Designing a minibinder for a peptidylprolyl isomerase

The binder covers a largely hydrophobic surface on a peptidylprolyl isomerase from Paramormyrops kingsleyae, made up of several strands, nearby loops and a helical stretch near the C-terminus.

Target sequence: DTVVLQDLALGEGRGVERGDSLEVSYTGYLLQNHVFDSTHGRGKPLRLRLGAGKAVKGLEEGILGLQKGGRRLLVVPPCLGYGSQGIPNLVPANSTLIFETSIGLESTSISILHFIHLLDAFIQSILW

Starting binder, a two-helix design of 65 residues: MIEEVTFMIALTNYYIGRAKRMIKDLEENLESEEDIKEIKQLRRELRILYRKRRILERKLRKLLQ

Predicted complex (target, then binder):
């Protein structure tokens, strides 16, 4: 029942900490690859003070330590997302959420090819 | 290990959907030879993602036995 995270690109500097004021860009997905929310669709990042509860708990917890210019995928369990209630007509009950997140400058999107390389490394680590 | 493989399958499904959406957008707005090349590359990457997902699914089945 914790957020699982995968850094797709590393940034620079100290990572964000609770209390920081920042602008976060994200796209949120359901497991069947349906986008349920995106800052890109609204045309601007979400401005927030980390820890103030403006975003779902899993998103706020998942971006702790994320560096400016970095990009991170988050897998958020329902208890840190929208729970057993979900959001009617948008997020089913007990949904696991996937967020693709970045902070600060708009970074180059992590390509499918880059993910394939990460996936290959993982598969090699579990073979024997 | 079960948890890790399960999460990697979820991430793989996410990128499969992303690739499919990108292909659909390009096909609906096809304007140039560069778009055709991008569609071909995305289809190749999609086939790779499906193959890798099958490997992960096989590993998960063995872990659950």

All structures and binding effects described here are computed, not measured. Each round makes changes to the parent sequence, meaning the best binder so far.

1. Problem: What does A10→I + Y15→H do to the starting binder? Solution: The modelled interface improves, and both changes are kept. In the binder's first helix, A10 only grazes the target's strands, whereas I10 rests against L31, V75 and I98, plausibly filling a hydrophobic gap. Binder H15 keeps the contact with target F115 and trades I112 for a hydrogen bond to Q6, while binder R18, A19 and M22 take up target I112. Either change could account for the gain.

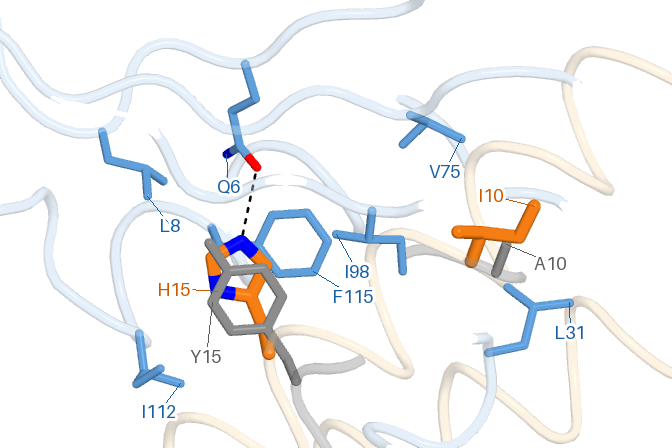
Binder Y15→H and A10→I near target Q6, L31, V75, I98 and F115, with old side chains gray, new ones orange and target residues blue. Each close-up shows one of several predicted models, with close polar atoms joined by dashes; the discussion ignores those that don't recur across predictions.

2. Problem: How does L11→F + L42→F fare? Solution: The pair is predicted to be harmless but no real help, so the parent sequence stays. Binder F11 adds target V4, Q6, L73 and V75 to leucine's contact with F115, and binder F42, in the second helix, meets target I112 more fully. However, binder A19 and M22 leave I112, which may offset these gains.

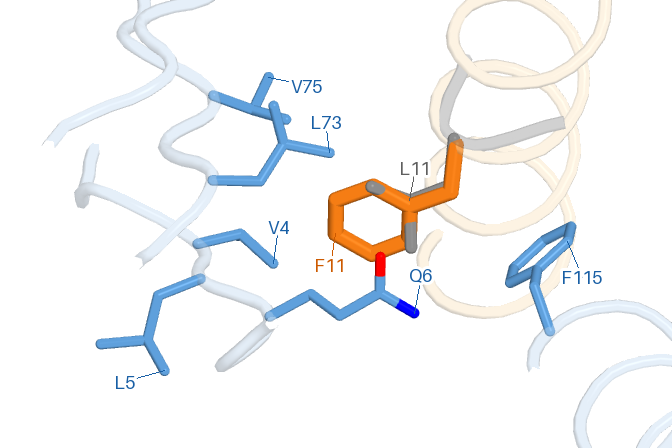
Binder L11→F among target V4, Q6, L73, V75 and F115.

3. Problem: What follows from I10→K + H15→Y? Solution: This round is predicted to weaken binding and is dropped. Binder K10 only skims the patch that I10 covers, probably because a charged side chain suits it poorly. Binder Y15 reaches target I110 and I112 but gives up histidine's hydrogen bond to Q6.

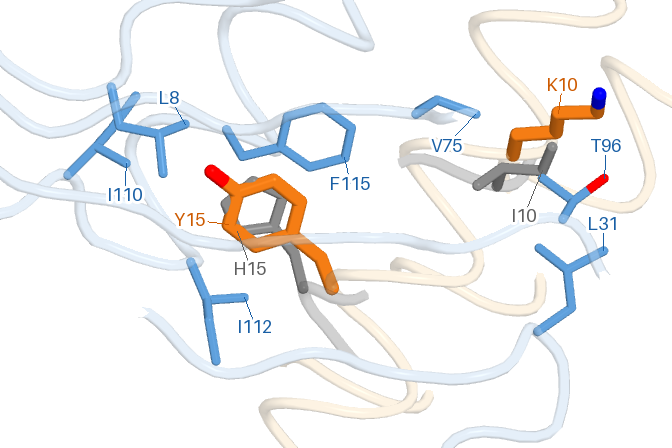
Binder H15→Y and I10→K with target L31, V75, I110, I112 and F115.

4. Problem: How does G17→S + M22→K compare with the parent sequence? Solution: The modelled interface deteriorates, so neither change stays. In the first helix, binder S17 meets target N33 more fully than glycine does, but binder K22 loses methionine's contact with target I112. The hydrogen bond from binder R21 to target Y29 also disappears, and the losses seem to outweigh the gains.

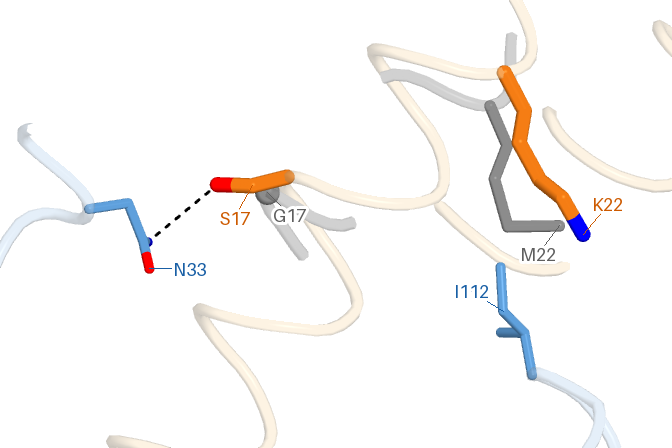
Binder G17→S and M22→K beside target N33 and I112.

5. Problem: What is the effect of E4→L + L49→M? Solution: The pair is predicted to be harmful and is set aside. Both positions keep their target partners: F122 for position 4, and I112, F115 and I116 for position 49. The cost may be indirect, since binder F7 leaves target V4 and binder I10 leaves target L31 and V75, although other contacts form nearby.

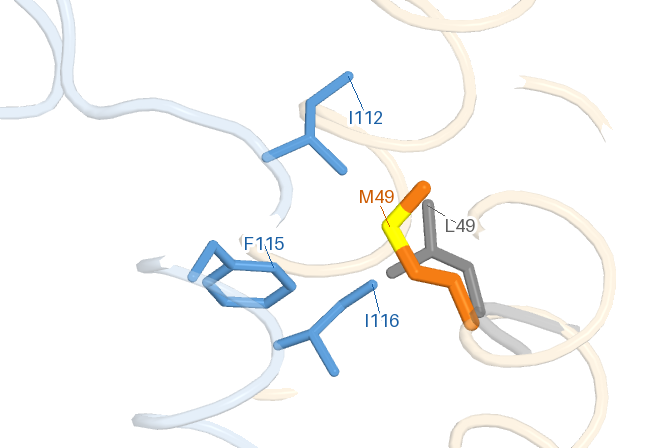
Binder L49→M near target I112, F115 and I116, with the old binder laid onto the new pose.

6. Problem: What happens with E4→P + L11→I? Solution: The modelled interface improves greatly, giving a new parent sequence. Binder P4 lies against target F122, as glutamate does. Binder I11 keeps target F115 and adds L73, while binder Y14 gains target L8. Proline often suits a helix's first turn, and isoleucine may fit better between the target's strands and helix, but their contributions cannot be separated.

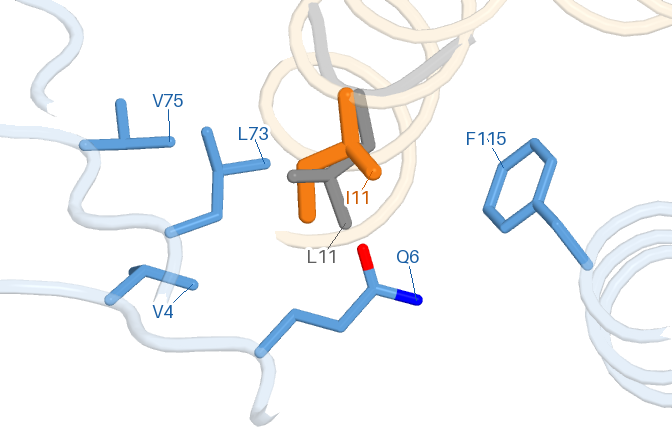
Binder L11→I among target V4, Q6, L73, V75 and F115.

7. Problem: How does M1→L + L49→D fare? Solution: It is predicted to weaken binding sharply and is discarded. In the parent sequence, the binder's N-terminal M1 touches target I126, and binder L49 sits against target I112, F115 and I116. The variant cannot be placed reliably, so its contacts are unknown. Putting aspartate's charge against that hydrophobic patch is a likely cause.

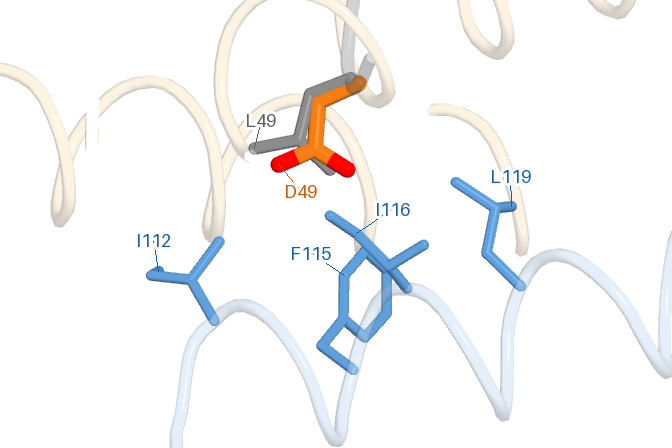
Binder L49→D near target I112, F115, I116 and L119, with the variant laid onto the earlier pose.

8. Problem: What does E45→V + L56→M do in the second helix? Solution: The modelled interface deteriorates badly, and the parent sequence stands. Binder V45 keeps target I112 and L113 but loses I116, while binder M56 adds target L119 to F122 and I123. Binder A19 and M22 also leave target I112, and binder I55 leaves target I123, suggesting a poorer fit along the target helix.

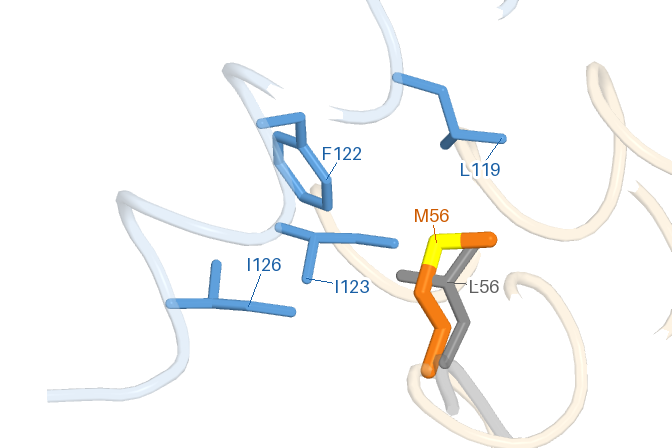
Binder L56→M beside target L119, F122, I123 and I126.

9. Problem: What comes of N13→Q + L56→N? Solution: The pair is predicted to be very harmful and is not kept. Beforehand, binder N13 makes a backbone hydrogen bond to target N33, and binder L56 lies against target F122 and I123. No dependable binding arrangement emerges afterwards, perhaps because polar asparagine is a poor match for those two hydrophobic residues.

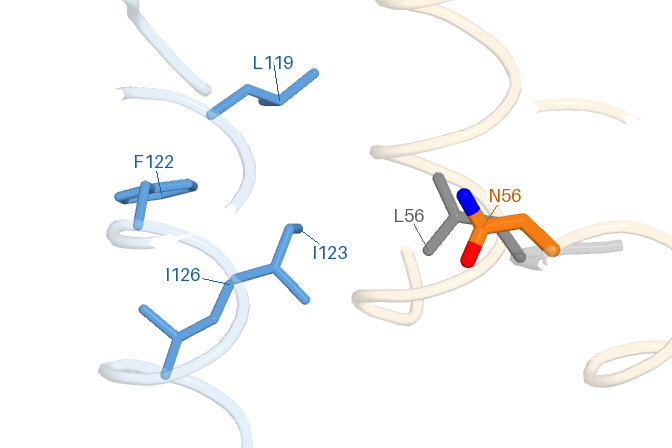
Binder L56→N with target L119, F122, I123 and I126.

10. Problem: How does the design respond to R21→E + L42→W? Solution: Predicted binding weakens greatly, so both changes are dropped. Binder R21 hydrogen-bonds to target Y29 and N33, whereas the shorter, negative glutamate finds no lasting partner. Binder W42 still touches target I112, but binder A19 and M22 no longer do, and binder R18 loses its hydrogen bond to the backbone of target I110.

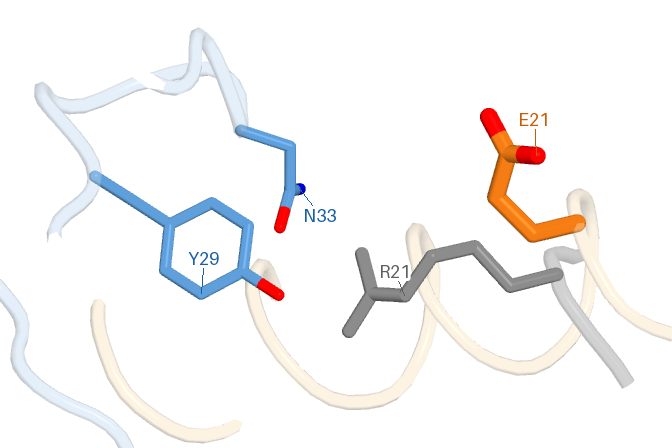
Binder R21→E beside target Y29 and N33.

11. Problem: What is the effect of P4→E + H15→Y? Solution: The modelled interface deteriorates markedly, and the parent sequence is retained. Binder position 4 touches target F122 either way. Binder Y15 exchanges the hydrogen bond to target Q6 for contact with I112, and, as in round 3, binder A19 loses target I112 and binder R21 loses target Y29. The repetition suggests that histidine fits better, though neither round isolates it.

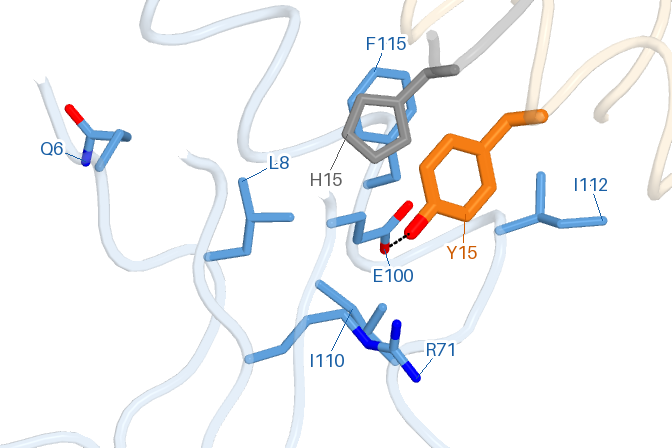
Binder H15→Y near target Q6, I112 and F115.

12. Problem: What happens with I11→L + Y14→L? Solution: This round is predicted to be very harmful and is discarded. Binder L11 keeps target F115 but loses L73. Binder Y14 lies against target L8, Y29 and L73 and hydrogen-bonds to E100, whereas leucine, lacking both ring and hydroxyl, merely brushes L73. Binder I10 and N13 lose contacts too, suggesting a looser hold on the strands.

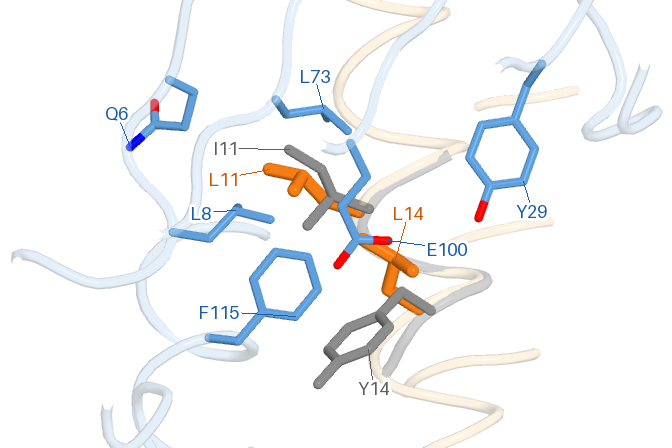
Binder Y14→L and I11→L near target L8, Y29, L73, E100 and F115, with the old binder laid onto the new pose.

13. Problem: How does I48→T + L49→H fare? Solution: It is predicted to weaken binding severely and is not carried forward. In the parent sequence, binder I48 and L49 both touch target I116, and the leucine also meets I112 and F115. The variant's placement is too uncertain to read contacts from, but the result fits round 7 in suggesting that this patch disfavors polar side chains.

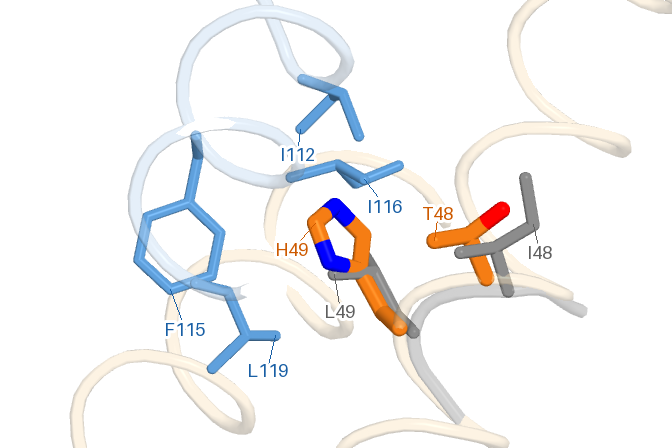
Binder L49→H and I48→T near target I112, F115 and I116, with the variant laid onto the earlier pose.

14. Problem: What follows from F7→I + D25→S? Solution: The pair is predicted to be helpful and enters the parent sequence. In the first helix, binder I7 keeps phenylalanine's contact with target V4 but not V75, and neither residue at binder position 25 steadily touches the target. The contacts do not explain the gain.

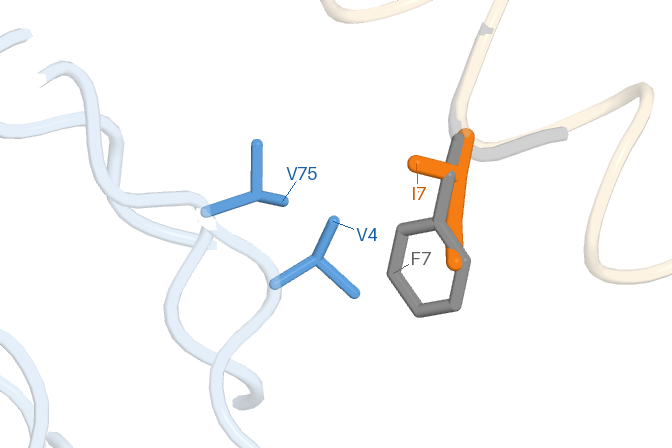
Binder F7→I beside target V4 and V75.

15. Problem: What does M1→N + R18→T do? Solution: The modelled interface deteriorates sharply, and neither change stays. Binder position 1 trades contact with target I126 for a backbone hydrogen bond to target D1. Binder T18, probably too short, loses arginine's hydrogen bond to the backbone of target I110 and only grazes I112. Binder R21 also parts from target Y29.

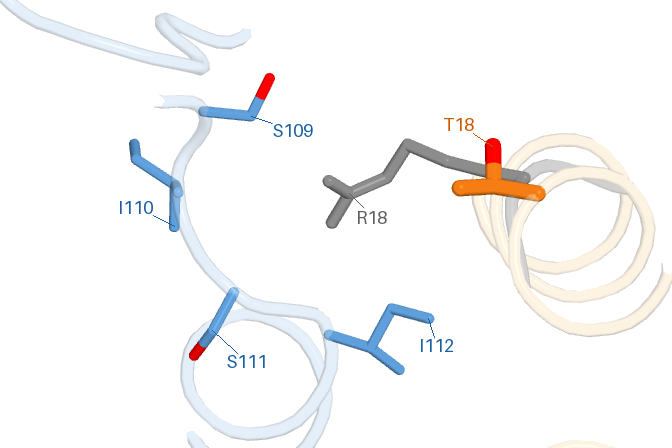
Binder R18→T near target S109, I110, S111 and I112.

16. Problem: What comes of I11→E + K52→Q? Solution: The pair is predicted to weaken binding greatly and is dropped. Binder E11 forms a salt bridge with target R71 but gives up L73 and V75. Binder Q52 keeps target L119 and I123 but replaces lysine's salt bridge to D120 with a hydrogen bond to the I116 backbone. The binder shifts on the target, and its new contacts apparently fail to compensate.

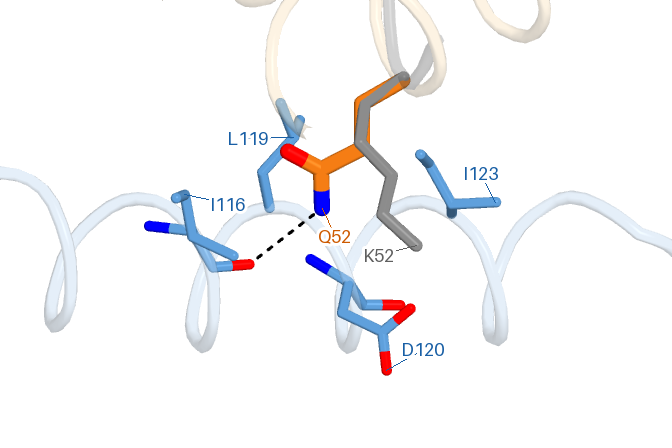
Binder K52→Q near target I116, L119, D120 and I123, with the old binder laid onto the new pose.

The best design comes from round 14 and carries E4→P + F7→I + A10→I + L11→I + Y15→H + D25→S. Its interface is modelled with confidence and is far better than the starting one.

Final sequence: MIEPVTIMIIITNYHIGRAKRMIKSLEENLESEEDIKEIKQLRRELRILYRKRRILERKLRKLLQ

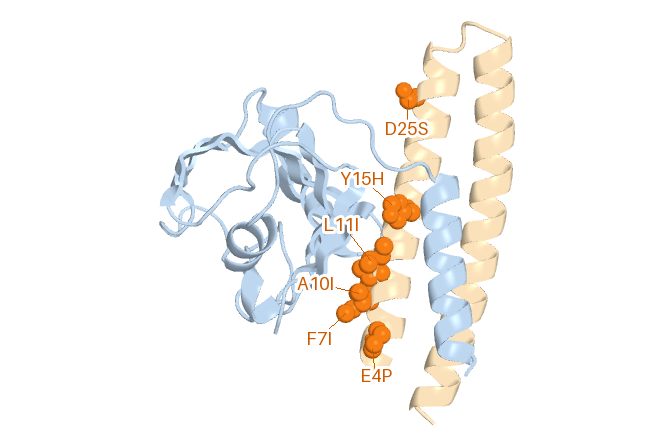
The whole final complex, with the target pale blue, the binder pale orange and side chains that differ from the start as orange spheres.

Against this target, the predictions favor hydrophobic side chains on two adjoining surfaces. Binder I7, I10 and I11 cover the strands at target V4, L31, L73, V75 and I98, while binder P4, V5, M8, A19, M22, I48, L49, I55 and L56 line the target helix. Because changes come in pairs, preferences at single positions remain inferences.

The predictions also favor side chains able to reach specific polar partners: binder Y14 with target E100, binder H15 with target Q6, binder R18 with the target I110 backbone, binder R21 with target Y29 and N33, and binder K52 with target D120. They argue against charge at binder positions 10, 11 and 22, polar residues at 48, 49 and 56, and shorter side chains at 14, 18 and 21. Extra bulk at 11 and 42 brings no predicted benefit, so a new contact is best weighed against those it displaces.